An antibody Fv against a cyanobacterial FHA domain

A tryptophan, the only one in the target sequence, lay on a strand at the edge of the binding site, beside a loop of lysines and acidic residues. The target was an FHA domain-containing protein from Cyanophyceae, and the binder was an antibody Fv. Every structure and outcome described here came from prediction, and none from measurement at the bench.

Target: MSQPTQPDSVTQLQAHQPRLVHVRTGTVVQIPRHQNVLLMGKPNDHLPPDINVAVFPDADVVSRIHARLVVQDAQLAIEDMGSTNGTYVNGQRLRPGERCSLQVGDWIALGKEDKVTFLLQQE

Starting binder: VH: EVQLVESGGGLVQPGGSLRLSCAASGFTLSYAYMHWVRQSPGKGLEWVARILPVIGSTRYADSVKGRFTISADTSKNTAYLQMNSLRAEDTAIYYCSRQQGDSGDGANYWGQGTLVTVSS VL: DIQMTQSPILLSASVGDRVTITCRASQDINNYLAWYQQRTNGSPRLLIYSATNLQSGVPSRFSGSRSGTDFTLTISSLQPEDIADYYCQQRYSSPYTFGAGTKVEIK

Folding the sequences together gives this model.
Amino acid sequence: MSQPTQPDSVTQLQAHQPRLVHVRTGTVVQIPRHQNVLLMGKPNDHLPPDINVAVFPDADVVSRIHARLVVQDAQLAIEDMGSTNGTYVNGQRLRPGERCSLQVGDWIALGKEDKVTFLLQQE
Amino acid sequence: EVQLVESGGGLVQPGGSLRLSCAASGFTLSYAYMHWVRQSPGKGLEWVARILPVIGSTRYADSVKGRFTISADTSKNTAYLQMNSLRAEDTAIYYCSRQQGDSGDGANYWGQGTLVTVSS
Amino acid sequence: DIQMTQSPILLSASVGDRVTITCRASQDINNYLAWYQQRTNGSPRLLIYSATNLQSGVPSRFSGSRSGTDFTLTISSLQPEDIADYYCQQRYSSPYTFGAGTKVEIK
Repeated sequence: MSQPTQPDSVTQLQAHQPRLVHVRTGTVVQIPRHQNVLLMGKPNDHLPPDINVAVFPDADVVSRIHARLVVQDAQLAIEDMGSTNGTYVNGQRLRPGERCSLQVGDWIALGKEDKVTFLLQQE
Repeated sequence: EVQLVESGGGLVQPGGSLRLSCAASGFTLSYAYMHWVRQSPGKGLEWVARILPVIGSTRYADSVKGRFTISADTSKNTAYLQMNSLRAEDTAIYYCSRQQGDSGDGANYWGQGTLVTVSS
Repeated sequence: DIQMTQSPILLSASVGDRVTITCRASQDINNYLAWYQQRTNGSPRLLIYSATNLQSGVPSRFSGSRSGTDFTLTISSLQPEDIADYYCQQRYSSPYTFGAGTKVEIK
């Protein structure tokens, strides 16, 4: 399959490649373009995370199987996976099974009190 | 190197308003959890509010909800506490403090405090 | 709200004594407990973070421990400069409540 004729002919998401920035540490988490679903959480024996948040301060407020990012057609959404302390978008707690669309500038908190918070940016 | 300097305290009548400032230097305010903590004369410490400026996320003590607003101006590297509908029990020294960012959970920097007196 | 029950309110001890101050949380707060020192006319100073970790620049005679919801600040050998008020604070869930404080004095 041949490449597009120009560097920016890939999807809109890829041209403005999204990334998560861990607010407290400034650490950049890239969102792989090849996956439609990315699990967020901590190492466990059942569903290992694609985004391992155990590396961040205060990760004990995050469930091992916490949330998932859904990547479809240059759009991002997030869904809580039954976490103990909840998943929050712009301060609003998601209901179980609720899929919330994300925009650049939104922030996501995993667990309580904004202790593990990511800002959605474009590169 | 890190420094926090509070200002804006003073004498005010019940029902009045004041705005406190916390000027920060030696770090970028945007990514720091900033807190206001107060202490009434001869009494203990009471947590008041906190903000994470980069996202504007705020929390308040019940005693001040609806009356106080914490905010930040990242271009001035300054946090604020707008205090409205002041009451005698709001009389206190007000401190701002910064939570540790990368290694732990505690307020590792504090300003000198600014006195707010609410009295007729 | 998480209540922090701090004791004693007043502690009189001699220079060189081992001093302990306790805080009990009304619910599980994991290790989200900080200890502060406040000298007369001074601002609070962080001593211990995350229940057991000594803050940089704090003398090693200070230590923190946790047993469930019971937290202890220990000064292994009290010094004259340790005369101060001491506060615990839970930082697990807002409002981030303080204990009522312990005044430490030399008898």

Numbering runs sequentially along each chain, without an antibody numbering scheme. Binder residues are marked heavy or light, and all others belong to the target. At the start, the heavy chain covered Val23, Arg24 and Trp107, the light chain covered Asp58, Asp60 and Val61, and both met the loop from Lys112 to Lys115. Each mutant was compared with the parent sequence, meaning the best design up to that point.

The first mutant combined heavy Y31F and G101P. Heavy Tyr31 had packed against Val23, and the backbone of heavy Gly101 had hydrogen-bonded to Arg24. In this binder, the pair made little difference to predicted binding and was not kept. The phenylalanine only grazed Val23 and Arg24, while the proline preserved the backbone bond, suggesting that neither original side chain was essential.

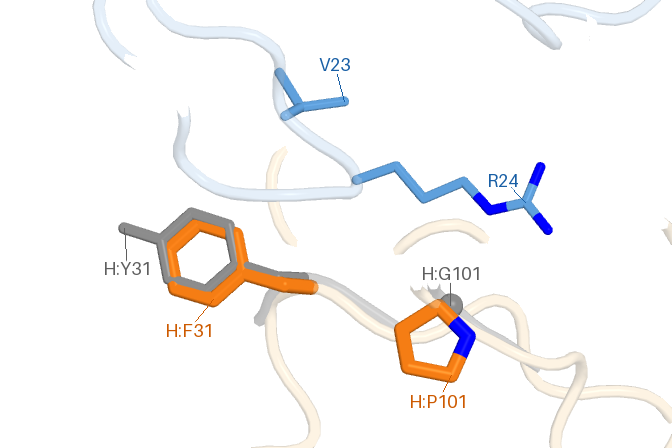
Heavy Y31F and G101P near Val23 and Arg24, with old side chains in gray, new ones in orange and target residues in blue. Each close-up shows one of several predicted models, with close polar atoms joined by dashes; the discussion ignores those that don't recur across predictions.

Light R91M replaced an arginine that bonded to Lys115 through its backbone. Placed in the parent sequence, it seemed inconsequential for predicted binding, and the arginine stayed. Methionine made the same bond, as expected of a contact that needs no particular side chain.

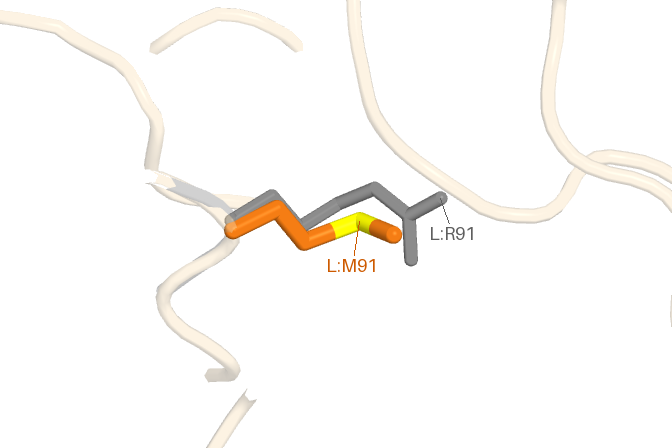
Light R91M, with no target residue close enough to be drawn.

Heavy Y31I and G104Y changed the tyrosine against Val23 and a glycine that brushed Arg24. The mutant's predicted affinity was about that of the parent sequence, which was retained. The isoleucine barely reached Val23 and the new tyrosine barely reached Asp58, so the added ring apparently found little to grip.

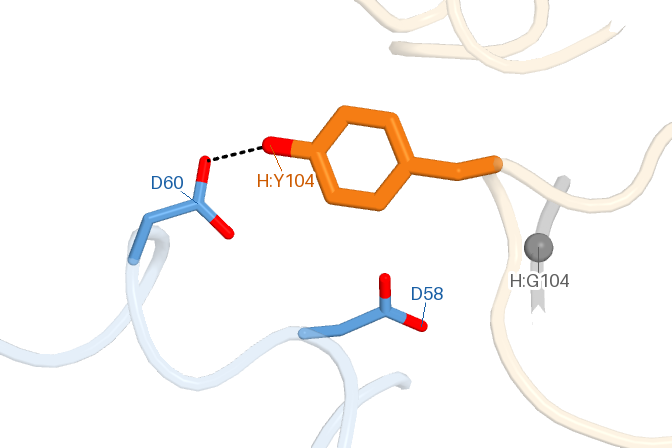
Heavy G104Y near Asp58 and Asp60, with the old binder laid onto the new pose.

Heavy V54I and R59I altered a valine resting on Val23 and an arginine salt-bridged to Glu113 and Asp114. Following these mutations, the modelled complex was less stable, and they were dropped. No reliable pose emerged. Removing a positive charge from beside the acidic pair was the likelier cause, although the bulkier heavy Ile54 may have contributed.

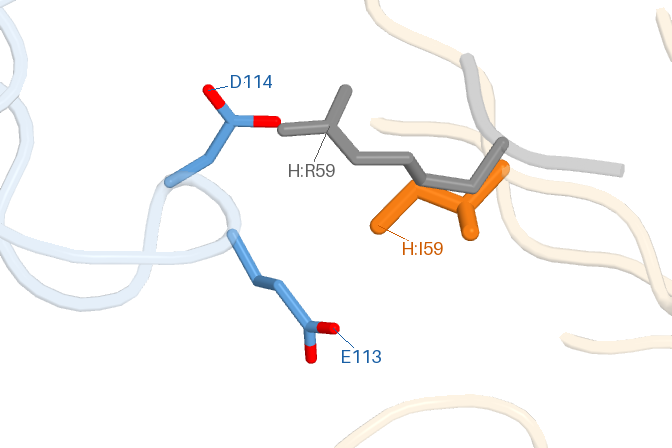
Heavy R59I beside Glu113 and Asp114.

Heavy Y33F removed the hydroxyl from a tyrosine that packed against Arg24 and Asp114 and hydrogen-bonded to the Asp114 backbone. This mutation boosted predicted binding and entered the parent sequence. The ring kept its packing, but the hydrogen bond disappeared, as did those from light Ser93 and Ser94 to Glu113. The contacts did not explain the gain, though the hydroxyl was evidently dispensable.

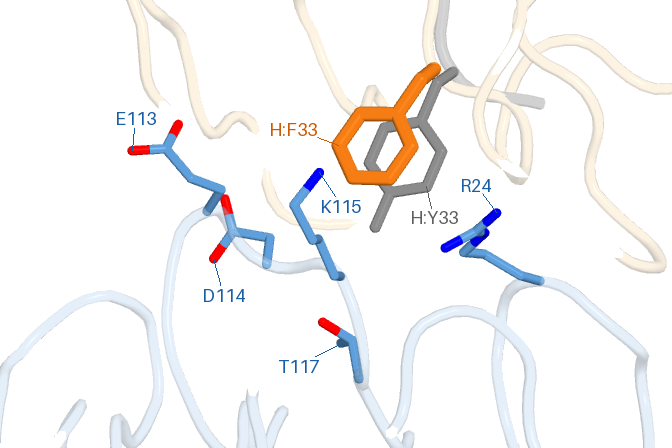
Heavy Y33F among Arg24, Glu113, Asp114, Lys115 and Thr117.

Heavy F33Y restored that hydroxyl, alongside light Y92W, S93G and S94R. Heavy Phe33 had packed on Arg24 and Asp114, light Tyr92 had lain against Lys112, and both serines had skirted Glu113. The set appeared strongly unfavorable to predicted binding and was discarded. The binder could no longer be placed with confidence. Since heavy Tyr33 had been tolerated earlier, the remodelled light CDR3 was probably the main cause.

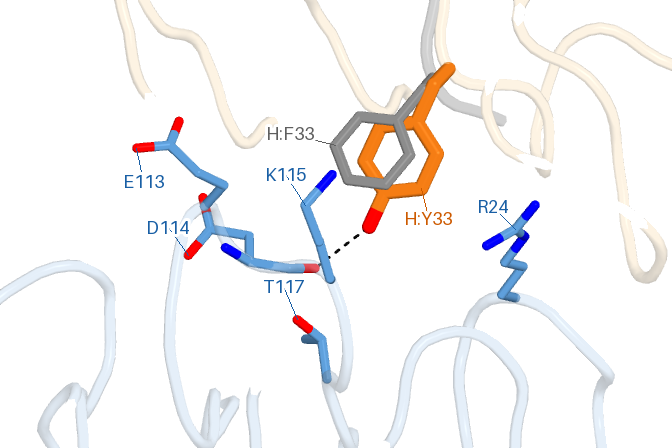
Heavy F33Y among Arg24, Glu113, Asp114, Lys115 and Thr117.

Heavy F33K exchanged the same ring for a flexible cation, while light N31M replaced an asparagine at the fringe of Asp60. Predicted affinity was far lower than that of the parent sequence, which stood. The lysine hydrogen-bonded to the backbone of Glu113 and Asp114, and light Ser93 and Ser94 regained bonds to Glu113, but the methionine made no lasting contact. The new polar contacts seemingly could not replace an aromatic ring against Arg24 and Asp114.

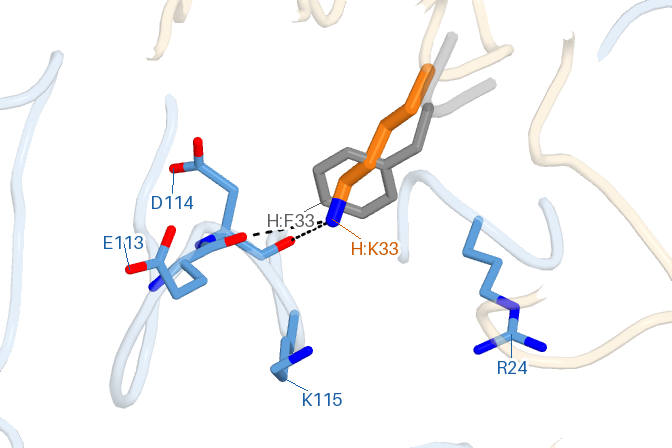
Heavy F33K near Arg24, Glu113, Asp114 and Lys115.

Heavy I55Y enlarged an isoleucine that packed against Trp107 and Asp114. After this single mutation, the complex was predicted to be much less stable, and the isoleucine was kept. No dependable pose remained. The space beside the tryptophan probably suited a compact aliphatic group better than a long ring with a polar tip.

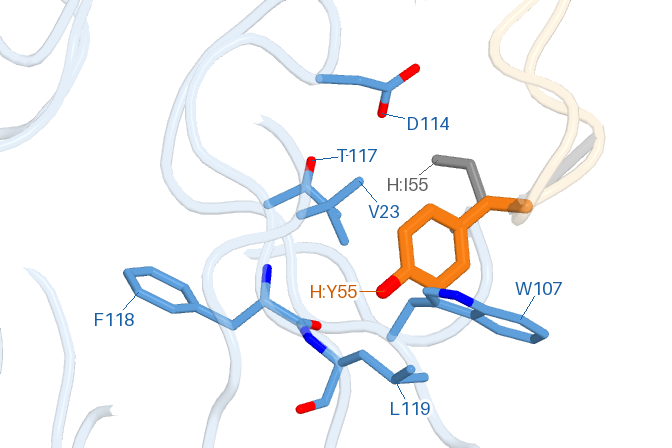
Heavy I55Y near Val23, Trp107, Asp114 and Thr117, with the mutant laid onto the earlier pose.

Heavy R59N and light N31R took away an arginine then paired with Glu113 and put one where an asparagine had grazed Asp60. Together they reduced predicted binding and were not adopted. Light Arg31 formed a salt bridge with Asp60, and light Ser94 gained a backbone bond to Glu113. However, heavy Asn59 hardly reached Glu113, heavy Arg50 lost its bridge to that residue, and light Asn30 lost its bond to Asp60. The new ion pair apparently did not repay these losses.

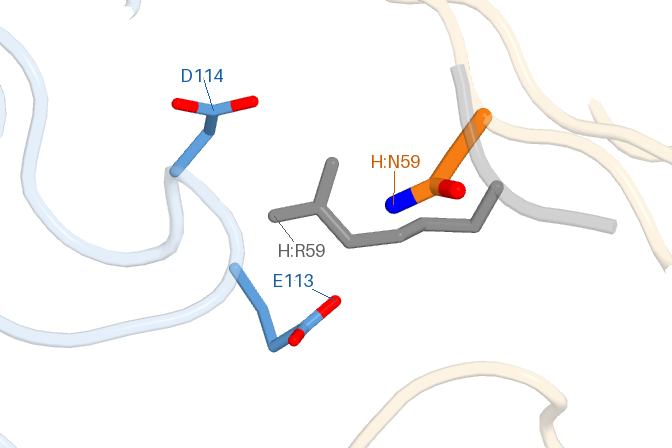
Heavy R59N beside Glu113 and Asp114.

Heavy Y31N and Q99R replaced the tyrosine on Val23 and a glutamine in faint contact with Arg24 and Asp58. The pair appeared highly favorable to predicted binding, and the mutant became the parent sequence. The asparagine only skimmed Val23 and Arg24, the arginine had no steady partner, and heavy Gln100 lost a backbone bond to Arg24. Heavy Asp105, however, no longer sat close to Asp58. Relief of that repulsion may have helped, but neither mutation could be credited separately.

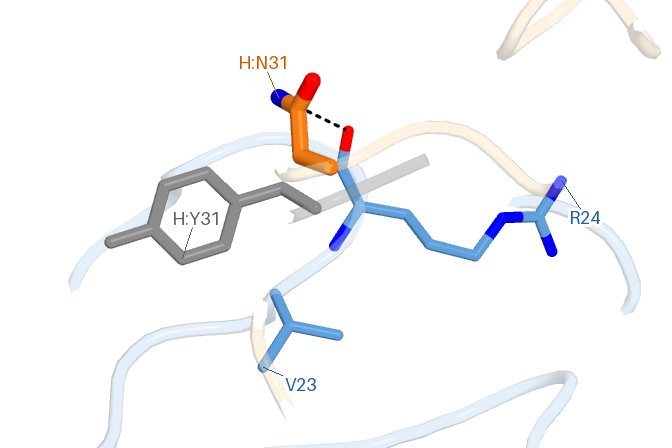
Heavy Y31N near Val23 and Arg24.

Heavy R50E and L52G came with light Y32F and S93L. Heavy Arg50 had bridged Glu113 and Asp114, and light Tyr32 had packed on Asp58, Asp60, Val61 and Lys115 while hydrogen-bonding to Asp60. The other two residues were peripheral. Computed affinity fell far below that of the parent sequence, and the mutant was set aside. Its pose was uncertain. A glutamate facing the acidic pair would be expected to repel it, and losing the tyrosine hydroxyl may have added to the damage.

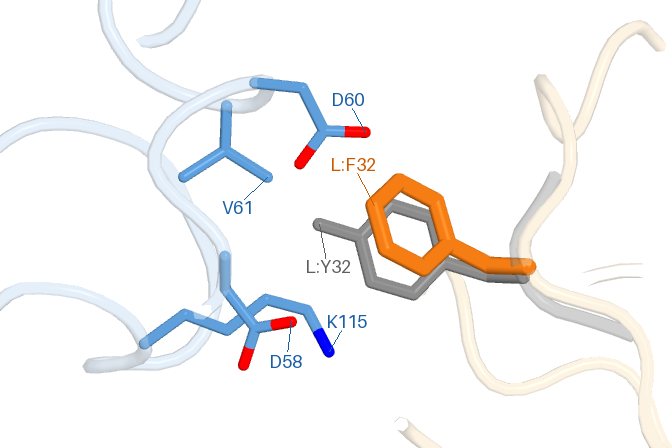
Light Y32F near Asp58, Asp60, Val61 and Lys115, with the mutant laid onto the earlier pose.

Another mutant joined heavy N31S, I55E and R59K with light N31L. Heavy Ile55 had rested on Trp107 and heavy Arg59 had bridged Glu113 and Asp114, whereas both asparagines made only glancing contact. The modelled complex was far less stable, so nothing was carried forward. No trustworthy pose was found. Glutamate plausibly suited the tryptophan surface poorly, and lysine may have lacked the broad guanidinium group needed to span the acidic pair.

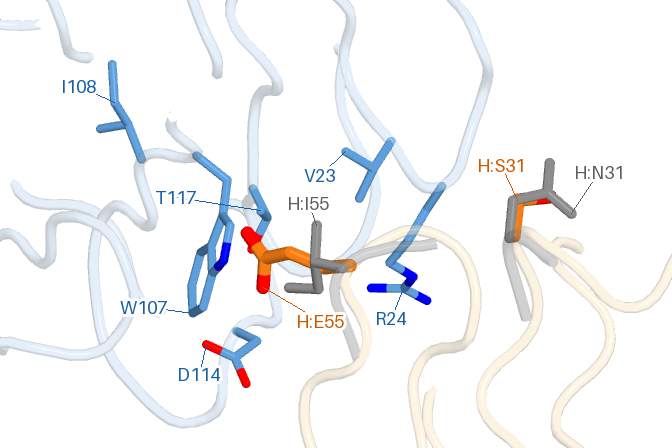
Heavy I55E and N31S near Val23, Arg24, Trp107 and Asp114, with the mutant laid onto the earlier pose.

Heavy A32Y was combined with light N30S, R91M and Y96F. The alanine had no steady target contact, light Asn30 bonded to Asp60, light Arg91 bonded through its backbone to Lys115, and light Tyr96 both packed on and bonded to Glu113. These mutations raised predicted binding, and all four entered the parent sequence. Heavy Tyr32 stayed clear of the target, the serine and methionine kept their predecessors' bonds, and the phenylalanine kept only the packing. Light Tyr92 and Ser94 gained backbone bonds to Lys115 and Glu113 respectively, while heavy Arg50 lost its bridge to Glu113. Light CDR3 may have settled better against the target loop, though no single mutation could be given the credit.

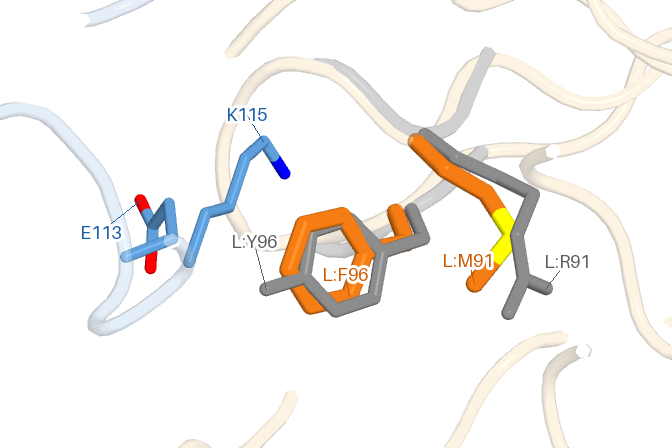
Light Y96F and R91M near Glu113 and Lys115.

Heavy L52Y, I55L and S57G were made together with light Y92R. Heavy Leu52 had been marginal, heavy Ile55 had packed on Trp107, Asp114 and Thr117, and heavy Ser57 had touched Trp107 and bonded to Asp114. Light Tyr92 had engaged Lys112 and Lys115. The combination looked very unfavorable to predicted binding and was rejected. It yielded no convincing pose, perhaps because it reshaped the contact with Trp107 while setting an arginine beside the target's lysines.

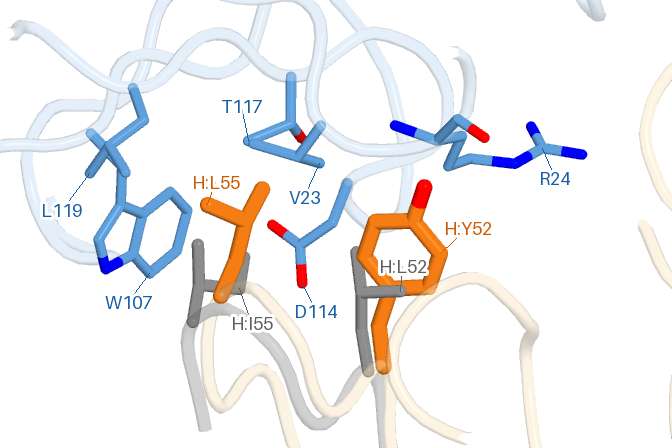
Heavy I55L and L52Y near Val23, Arg24, Trp107, Asp114 and Thr117, with the mutant laid onto the earlier pose.

Heavy R59W and light S93L replaced the arginine bridging Glu113 and Asp114 and a serine at the margin of Lys112 and Glu113. Predicted affinity was much lower, leaving the parent sequence unchanged. The pose was again unresolved. A bulky, neutral indole could not supply the salt bridges, although the leucine may also have interfered.

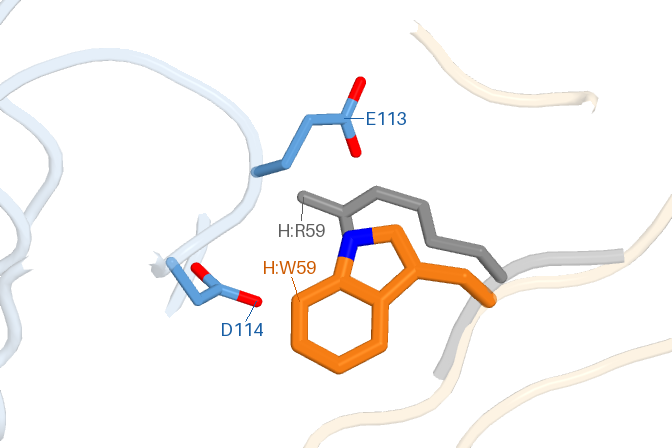
Heavy R59W beside Glu113 and Asp114, with the mutant laid onto the earlier pose.

Heavy S57T accompanied light T52S, Y92E and F96L. Heavy Ser57 had contacted Trp107 and Asp114, light Thr52 had no steady partner, and the rings of light Tyr92 and Phe96 had lain on Lys112 and Glu113 respectively. The resulting complex was computed to be less stable and was not retained. Heavy Thr57 preserved the serine's contacts, light Glu92 formed a salt bridge with Lys112, and heavy Arg50 regained one with Glu113. Yet light Leu96 fell away from the target, light Ser30 lost its bond to Asp60, and light Tyr32 left Val61. Aromatic packing on this loop may have been worth more than the added ion pairs.

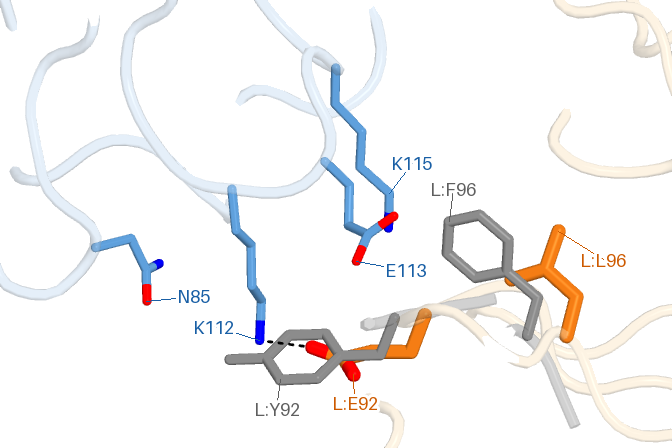
Light Y92E and F96L near Asn85, Lys112, Glu113 and Lys115.

The best design overall carried heavy Y31N, A32Y, Y33F and Q99R with light N30S, R91M and Y96F. It was predicted to bind far better than the starting binder, with a confidently modelled interface. In this complex heavy Arg99 formed a salt bridge with Asp58, although it also lay near the like charges of Arg24 and Lys115.

Final binder: VH: EVQLVESGGGLVQPGGSLRLSCAASGFTLSNYFMHWVRQSPGKGLEWVARILPVIGSTRYADSVKGRFTISADTSKNTAYLQMNSLRAEDTAIYYCSRRQGDSGDGANYWGQGTLVTVSS VL: DIQMTQSPILLSASVGDRVTITCRASQDISNYLAWYQQRTNGSPRLLIYSATNLQSGVPSRFSGSRSGTDFTLTISSLQPEDIADYYCQQMYSSPFTFGAGTKVEIK

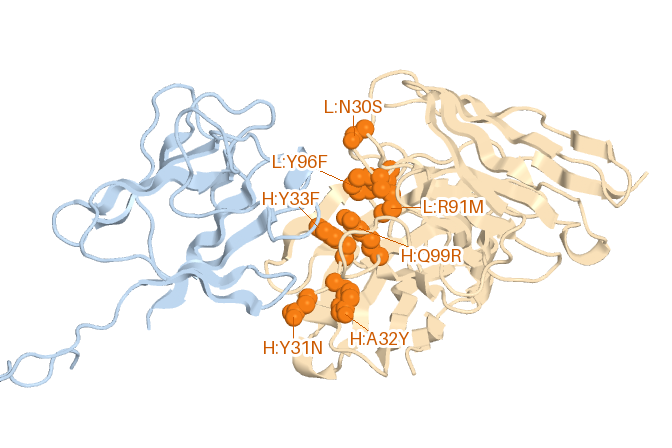
The whole final complex, with the target in pale blue, the binder in pale orange and the side chains that differ from the start as orange spheres.

Against this target, the predictions favored arginines at heavy 50 and 59 facing Glu113 and Asp114, with aromatic rings around the same loop: phenylalanine at heavy 33 and light 96, and tyrosine at light 92. At Trp107 they favored isoleucine at heavy 55 beside a small hydroxyl-bearing residue at heavy 57. Heavy Val54 covered Val23, while light Tyr32, a small polar residue at light 30 and heavy Arg99 served the acidic patch of Asp58 and Asp60. Heavy 31 and light 91 tolerated varied side chains.

The clearest changes to avoid were tyrosine at heavy 55 and, on evidence from combined mutations only, replacing either arginine at the acidic pair, placing an acid against Trp107, or trading interface rings for charged side chains. An added hydrogen bond or salt bridge did not by itself assure better predicted binding.